The target is the putative pterin-4-alpha-carbinolamine dehydratase of Thermosynechococcus vestitus.

Target sequence: MAERLSPADIEAQLANLPGWKQVGDRLEQTFTFKDFLGSIAFVNRLVDPAEQAGHHPDLSISWNRVTVCLTTHDVGGITQKDIDLAKVISNLAVV

Starting antibody Fv, with heavy (HC) and light (LC) chains each numbered sequentially: VH: QVQLVQSGAEVKKPGASVKVSCKAFGYNLTDHLIHWVRQAPGQGLEWVGWIFPDIGMTNYAQKFQGRVTMTRDTSISTAYMELSRLRSDDTAVYYCARLDLQNPDRNIWGQGTMVTVSS VL: DIQMTQSPSSVSASVGDRVTIACRASESIISYVNWYQQRPGKAPQLLIYASDDLVSGVPSRFSGSGSGTDFTLTINSLQPEDFATYYCQQYFGSRLTFGGGTKLEIK

Predicted starting complex, target first:
Amino acid sequence: MAERLSPADIEAQLANLPGWKQVGDRLEQTFTFKDFLGSIAFVNRLVDPAEQAGHHPDLSISWNRVTVCLTTHDVGGITQKDIDLAKVISNLAVV
Amino acid sequence: QVQLVQSGAEVKKPGASVKVSCKAFGYNLTDHLIHWVRQAPGQGLEWVGWIFPDIGMTNYAQKFQGRVTMTRDTSISTAYMELSRLRSDDTAVYYCARLDLQNPDRNIWGQGTMVTVSS
Amino acid sequence: DIQMTQSPSSVSASVGDRVTIACRASESIISYVNWYQQRPGKAPQLLIYASDDLVSGVPSRFSGSGSGTDFTLTINSLQPEDFATYYCQQYFGSRLTFGGGTKLEIK
Repeated sequence: MAERLSPADIEAQLANLPGWKQVGDRLEQTFTFKDFLGSIAFVNRLVDPAEQAGHHPDLSISWNRVTVCLTTHDVGGITQKDIDLAKVISNLAVV
Repeated sequence: QVQLVQSGAEVKKPGASVKVSCKAFGYNLTDHLIHWVRQAPGQGLEWVGWIFPDIGMTNYAQKFQGRVTMTRDTSISTAYMELSRLRSDDTAVYYCARLDLQNPDRNIWGQGTMVTVSS
Repeated sequence: DIQMTQSPSSVSASVGDRVTIACRASESIISYVNWYQQRPGKAPQLLIYASDDLVSGVPSRFSGSGSGTDFTLTINSLQPEDFATYYCQQYFGSRLTFGGGTKLEIK
């Protein structure tokens, strides 16, 4: 069972996650692309990783911006699953 | 200096497995995806898959599902690709690569590992 | 997986010529195409990303264009060092694919 990370653990992990921030019980980052089609391409790249992890982000698309939110609903907070997927997502964000 | 150094050439019989290593120098292996790309003699490039060494997550080309396994040992900064049930058309040079599309001039390819499958 | 069809499979040209290589995706990949140069016995090197963005240090005689399904690599004023094989590669989806390659032979 995944455990909630402490505030101190989250702060330490965020030091290695440029552009991600904690918003309440969630990790959040907004990625900006050239256009709407870039946003859709990025979202498509997340499909296999999210399915493989069994862990899915909340996504909001506004033209060339994609806001990715990660939380573990079972525990009502941020777990290592959220941190791990955030790292993968950052590696899949391309120009 | 940042580089990827691969294990040496292998000669295998059909039905065997091969495990190619890719050691990272000059950067933290866990910070980037490692891609594997192969090239049969006189043929084009073929993507095999990637591994994210931090957590061991993988993504494989459909063609290699069920035959390829990518792993890593972060304590020695090394990624691995194992291909099983080898056949003669698996004869190729296998490359590992760090592909960083945010900083494309920092892309790094290993030197390649020739794997020959013959009876 | 998205198929990348590259043409021609080979081309023979003289120093100073303009050469154009085409690549077509089996479905729209927007502009998420790379172009690689591979010299004999060497690993591939990235020339162009995002269809038309030149990698730093690549000569300006190289250019890329296209969006959707049809893409081109153009070499203006071909030089002897441009003898190589060129590959397009899509990165639109989570699984990458390469074109079949175009071998450029200099007369």

All structures and binding effects here are predictions from modelled interfaces, not measurements.

## Step 1: LC 30

Predicted binding after I to L at LC position 30 is on par with that of the starting design, our first template. Both side chains rest against target L37, which seems to accept either hydrophobic shape. The template keeps isoleucine.

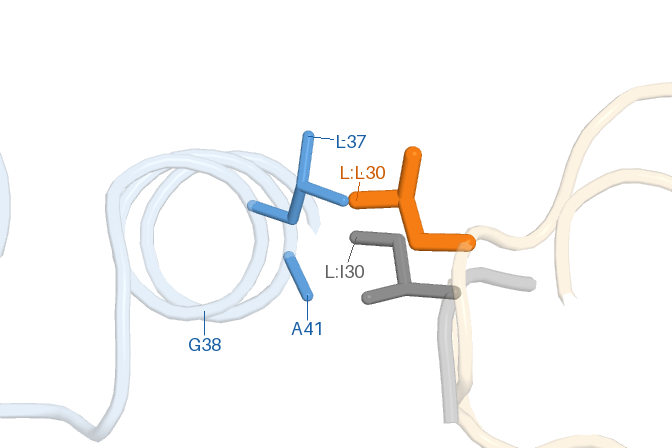
I (gray) to L (orange) at LC position 30, with target L37, G38 and A41 (blue). In every panel, a dashed line is a polar contact in that particular model; a bond that most other predictions lack is treated as absent in the text.

## Step 2: HC 101, LC 95

With L to W at HC position 101 and R to Y at LC position 95, binding is likely to be better. The leucine only grazes target V94 and V95, whereas tryptophan settles against V94. The tyrosine gives up arginine's salt bridge to target D48, so that bridge looks dispensable. Neither mutation can be credited alone, and both enter the template.

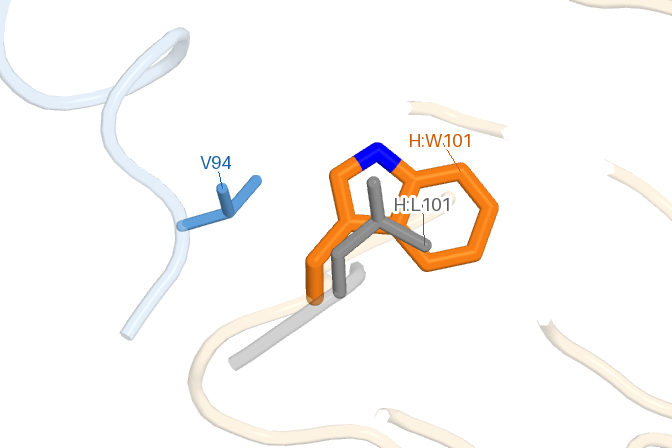
L to W at HC position 101, with target V94.

## Step 3: HC 100, 102, 107

After D to L at HC position 100, Q to R at 102 and N to D at 107, the binder is predicted to bind slightly tighter. The glutamine hydrogen-bonds to the backbone of target S90 and A93; arginine instead lies along A93 and V94. The other two positions make no lasting target contact before or after. All three mutations carry forward.

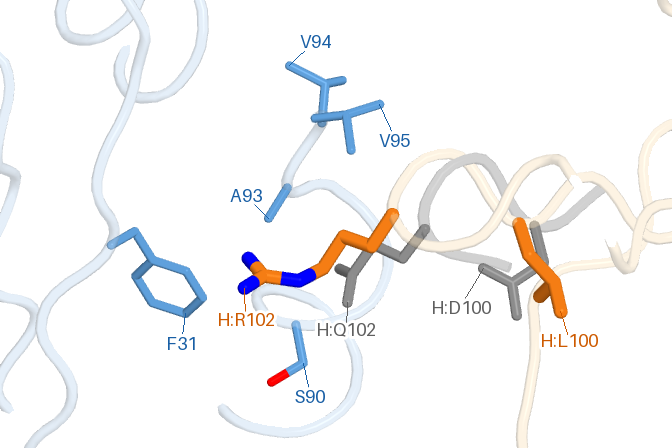
Q to R at HC position 102 and D to L at 100, with target S90, A93 and V94.

## Step 4: HC 52, 57, LC 92

The binder with F to E at HC position 52, M to L at HC 57 and F to Y at LC 92 is expected to bind far less avidly than the template, which stays. Glutamate keeps phenylalanine's contact with target V88 but loses K87, while the other two residues keep their partners and add others. A charge against hydrophobic V88 is a plausible cost, though not isolated here.

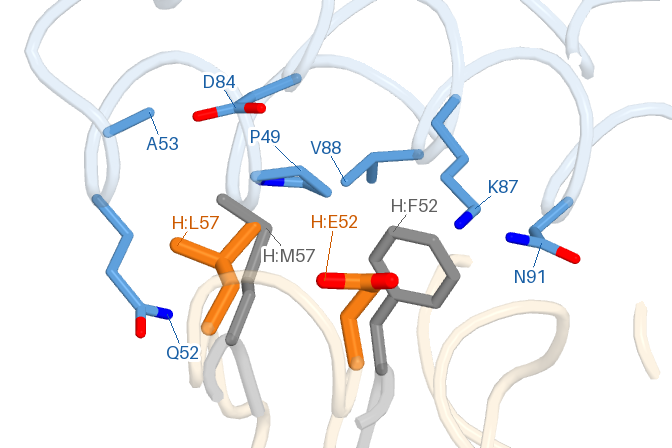
M to L at HC position 57 and F to E at 52, with target P49, K87 and V88.

## Step 5: HC 32

In this model, H to N at HC position 32 leaves the binder no better or worse at binding. Either residue merely brushes target N91, suggesting a peripheral site. The template keeps histidine.

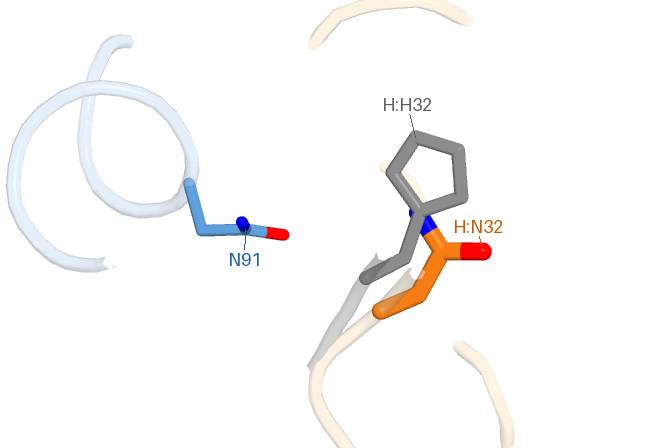
H to N at HC position 32, with target N91.

## Step 6: HC 32, 52, 57

The variant with H to N at HC position 32, F to V at 52 and M to T at 57 is predicted to bind far less tightly, and is dropped. It cannot be placed reliably on the target. Since the first mutation is neutral alone, suspicion falls on valine and threonine, which may be too short to cover target P49, A53, K87 and V88 as their predecessors do.

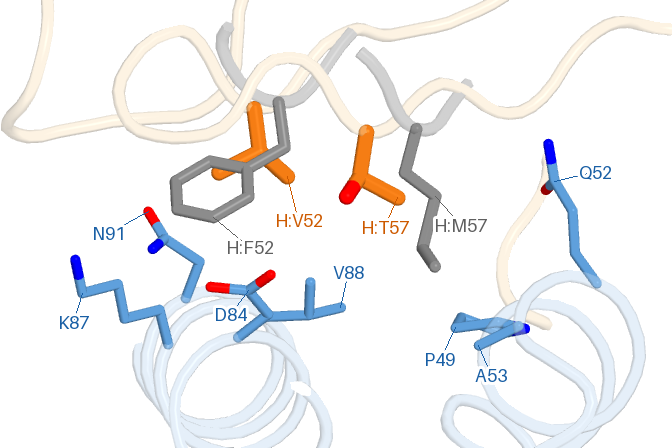
M to T at HC position 57 and F to V at 52, with target P49, A53, K87 and V88.

## Step 7: HC 52

Computed binding after F to L at HC position 52 roughly matches the template's. Leucine preserves the contacts with target K87 and V88, so a sizeable hydrophobic side chain apparently suffices without a ring. The template keeps phenylalanine.

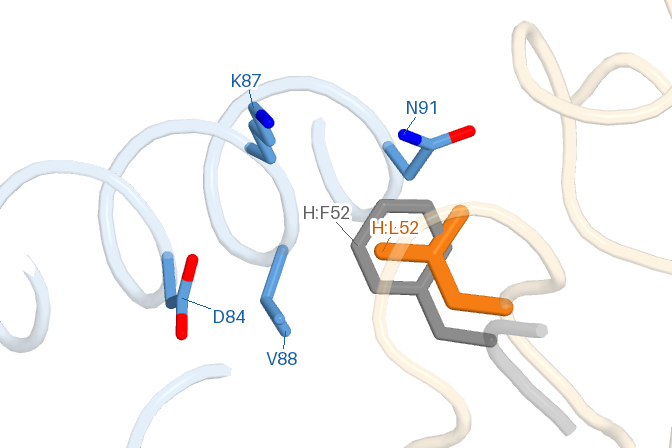
F to L at HC position 52, with target K87 and V88.

## Step 8: HC 33, 58, 102

With L to N at HC position 33, T to S at 58 and R to I at 102, binding is likely to be much poorer. Asparagine still meets target N91, and serine retains the backbone hydrogen bond to target Q52. Isoleucine keeps target A93 but loses V94. Reduced nonpolar contact may contribute, but these modest changes explain the large drop poorly. None is kept.

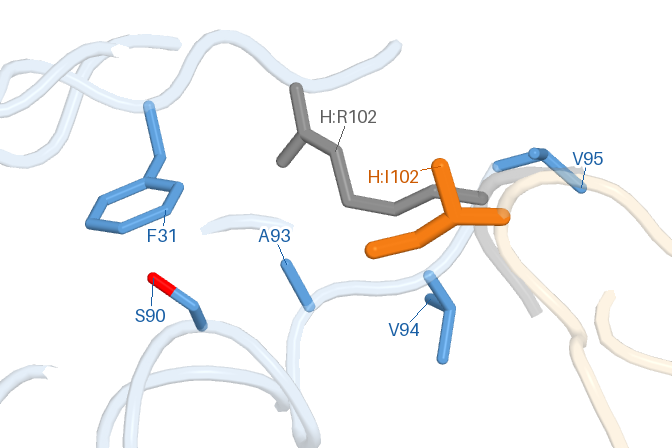
R to I at HC position 102, with target A93 and V94.

## Step 9: HC 50, 54, 104

After W to K at HC position 50, D to E at 54 and P to W at 104, the binder is expected to bind far more loosely. In the template, HC W50 covers target L92, HC D54 forms a salt bridge with target K87, and HC P104 skims target V95. The variant's placement is uncertain, so blaming a new charge beside L92 is only conjecture. The template stands.

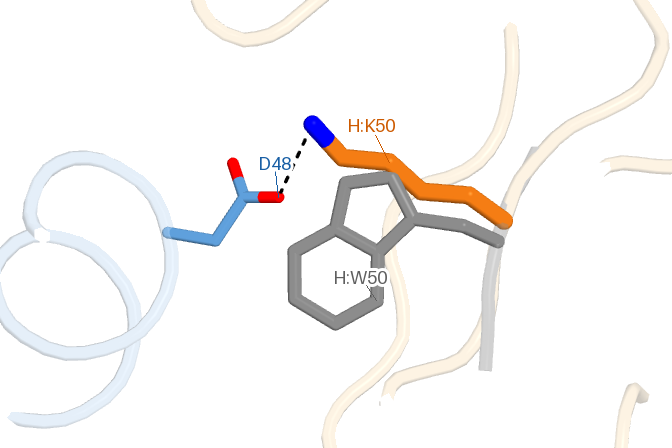
W to K at HC position 50, with target D48 and the old binder overlaid on the new pose.

## Step 10: LC 55, 93

The binder with V to A at LC position 55 and G to Y at 93 is predicted to bind much less avidly. Neither residue at LC 55 engages the target steadily. Glycine grazes target R45, whereas tyrosine leans on N44, and elsewhere some contacts with target L92, A93 and V94 disappear. The loop may need glycine's small size or flexibility. Both mutations are discarded.

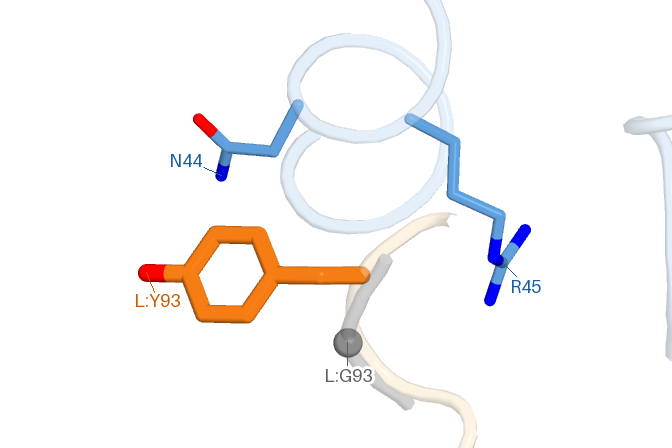
G to Y at LC position 93, with target N44 and R45.

## Step 11: HC 52, LC 32, 91

In this model, F to Q at HC position 52, Y to V at LC 32 and Y to W at LC 91 leave the binder far worse at binding. Three aromatic contacts change together: HC F52 with target K87 and V88, LC Y32 with target G38 and V94, and LC Y91 with V94. No dependable arrangement emerges, so the cause is unresolved. The template stays.

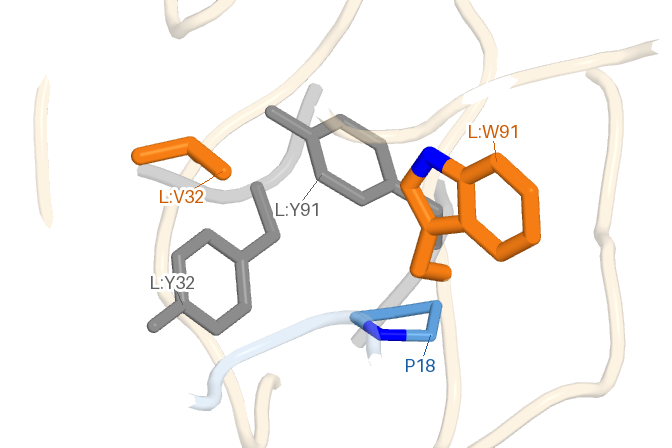
Y to V at LC position 32 and Y to W at 91, with target P18 and the old binder overlaid on the new pose.

## Step 12: HC 32, LC 32, 92

The variant with H to N at HC position 32, Y to E at LC 32 and F to Y at LC 92 is computed to bind less tightly, and is set aside. Glutamate trades tyrosine's contacts with target G38 and V94 for A41 and a salt bridge to R45. LC Y92 keeps target A41 and adds a hydrogen bond to N44. The new polar bonds may not repay the lost aromatic surface.

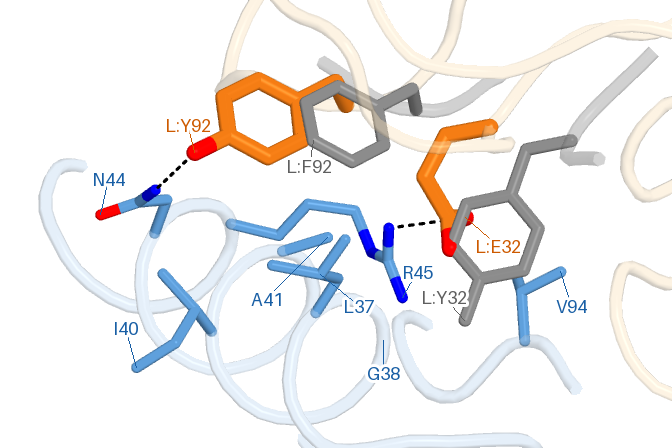
Y to E at LC position 32 and F to Y at 92, with target G38, A41, N44 and R45.

## Step 13: HC 57

Predicted binding after M to E at HC position 57 is far worse than the template's. Methionine nestles among target P49, A53 and V88, while the variant finds no trustworthy placement. This nonpolar patch probably cannot compensate a carboxylate for losing its water. Methionine stays.

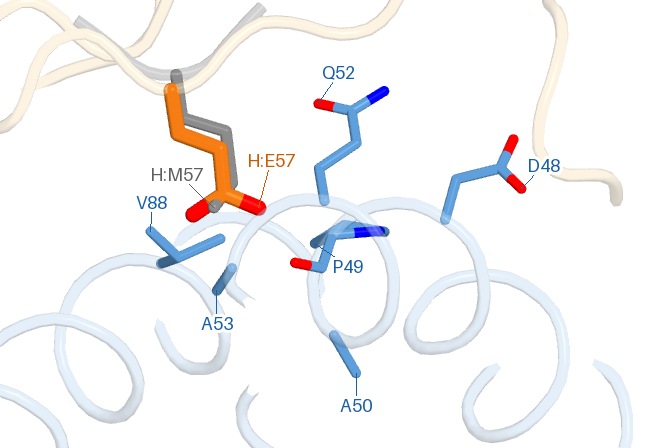
M to E at HC position 57, with target P49, A53 and V88.

## Step 14: HC 33, 101, LC 93

With L to F at HC position 33, W to L at HC 101 and G to Y at LC 93, binding is likely to be poorer. Phenylalanine reaches target L92 as well as N91, leucine adds target R45 and L92 to V94, and tyrosine again meets target N44. These gains do not explain the decline, though LC Y93 is a suspect shared with step 10. Nothing carries forward.

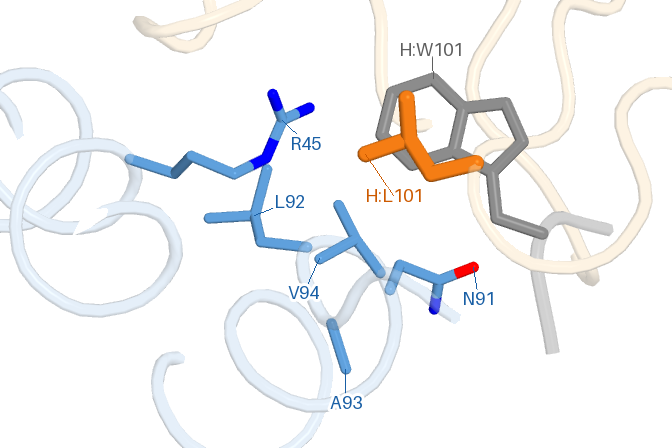
W to L at HC position 101, with target R45, L92 and V94.

## Step 15: HC 101

After W to L at HC position 101 alone, the binder is predicted to bind slightly tighter. Leucine keeps the contact with target V94, and its backbone hydrogen-bonds to that of target V95. This reversion enters the template. It hints that LC Y95 drove the gain in step 2, although neighbouring residues have since changed.

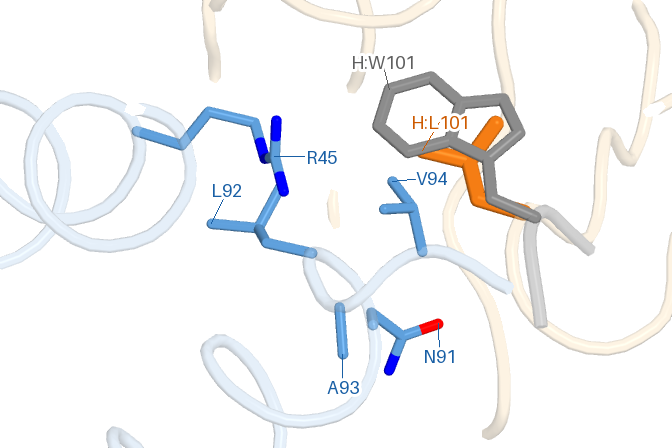
W to L at HC position 101, with target A93 and V94.

## Step 16: HC 30, 106, LC 92

The binder with T to L at HC position 30, R to F at HC 106 and F to P at LC 92 is expected to bind far more avidly than the template. Neither HC position holds a target contact before or after. LC F92 lies against target L37 and A41, with a backbone hydrogen bond to R45; proline only skims A41 and N44.

The binder shifts: HC D31 and HC L33 regain backbone hydrogen bonds to target N91, while HC L101 releases target V94 and V95. Proline may reshape its loop, but no mutation is isolated. All three are kept.

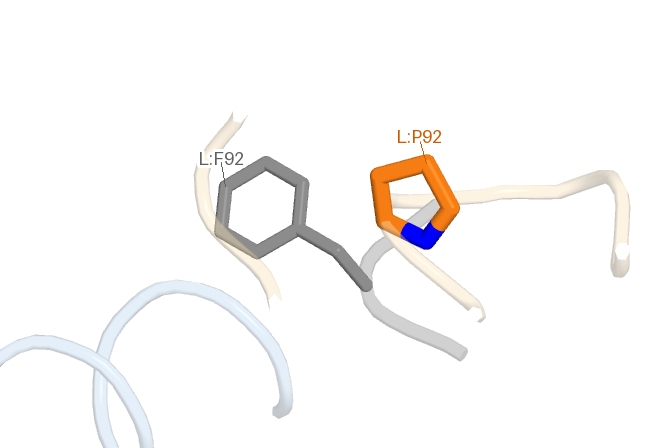
F to P at LC position 92, with the old binder overlaid on the new pose.

## What the predictions favor

Step 16 gives the best design, with far better predicted binding than the start: VH: QVQLVQSGAEVKKPGASVKVSCKAFGYNLLDHLIHWVRQAPGQGLEWVGWIFPDIGMTNYAQKFQGRVTMTRDTSISTAYMELSRLRSDDTAVYYCARLLLRNPDFDIWGQGTMVTVSS VL: DIQMTQSPSSVSASVGDRVTIACRASESIISYVNWYQQRPGKAPQLLIYASDDLVSGVPSRFSGSGSGTDFTLTINSLQPEDFATYYCQQYPGSYLTFGGGTKLEIK

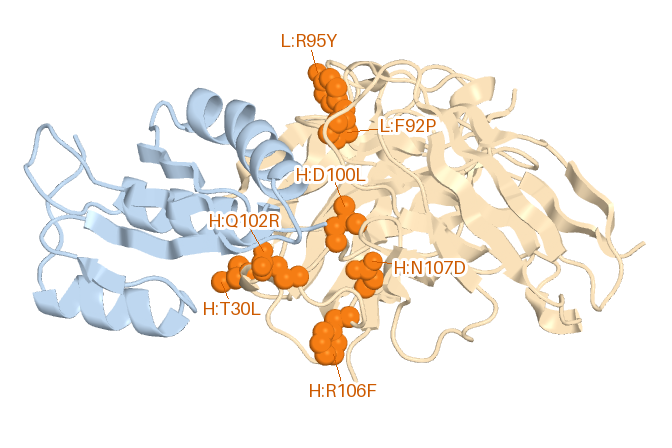
The final complex, with the target pale blue, the binder pale orange and side chains that differ from the start as orange spheres.

The predictions favor hydrophobic cover over target P49, V88 and L92, supplied by HC W50, HC M57 and phenylalanine or leucine at HC 52. LC I30 and LC Y32 cover the region around target L37, while HC L100, LC Y49 and LC Y91 meet target V94 and V95.

Acidic residues fit where they have partners: HC D54 with target K87, and LC D52 and LC D53 with target K34. HC R102 hydrogen-bonds to the target backbone. LC P92, LC Y95 and the retained HC mutations are favored only as parts of groups.

The predictions argue most clearly against glutamate at HC 57. Combined mutations also caution against short or polar residues at HC 52 and 57, replacing HC W50 or LC Y32, and bulk at LC 93, even when new contacts appear.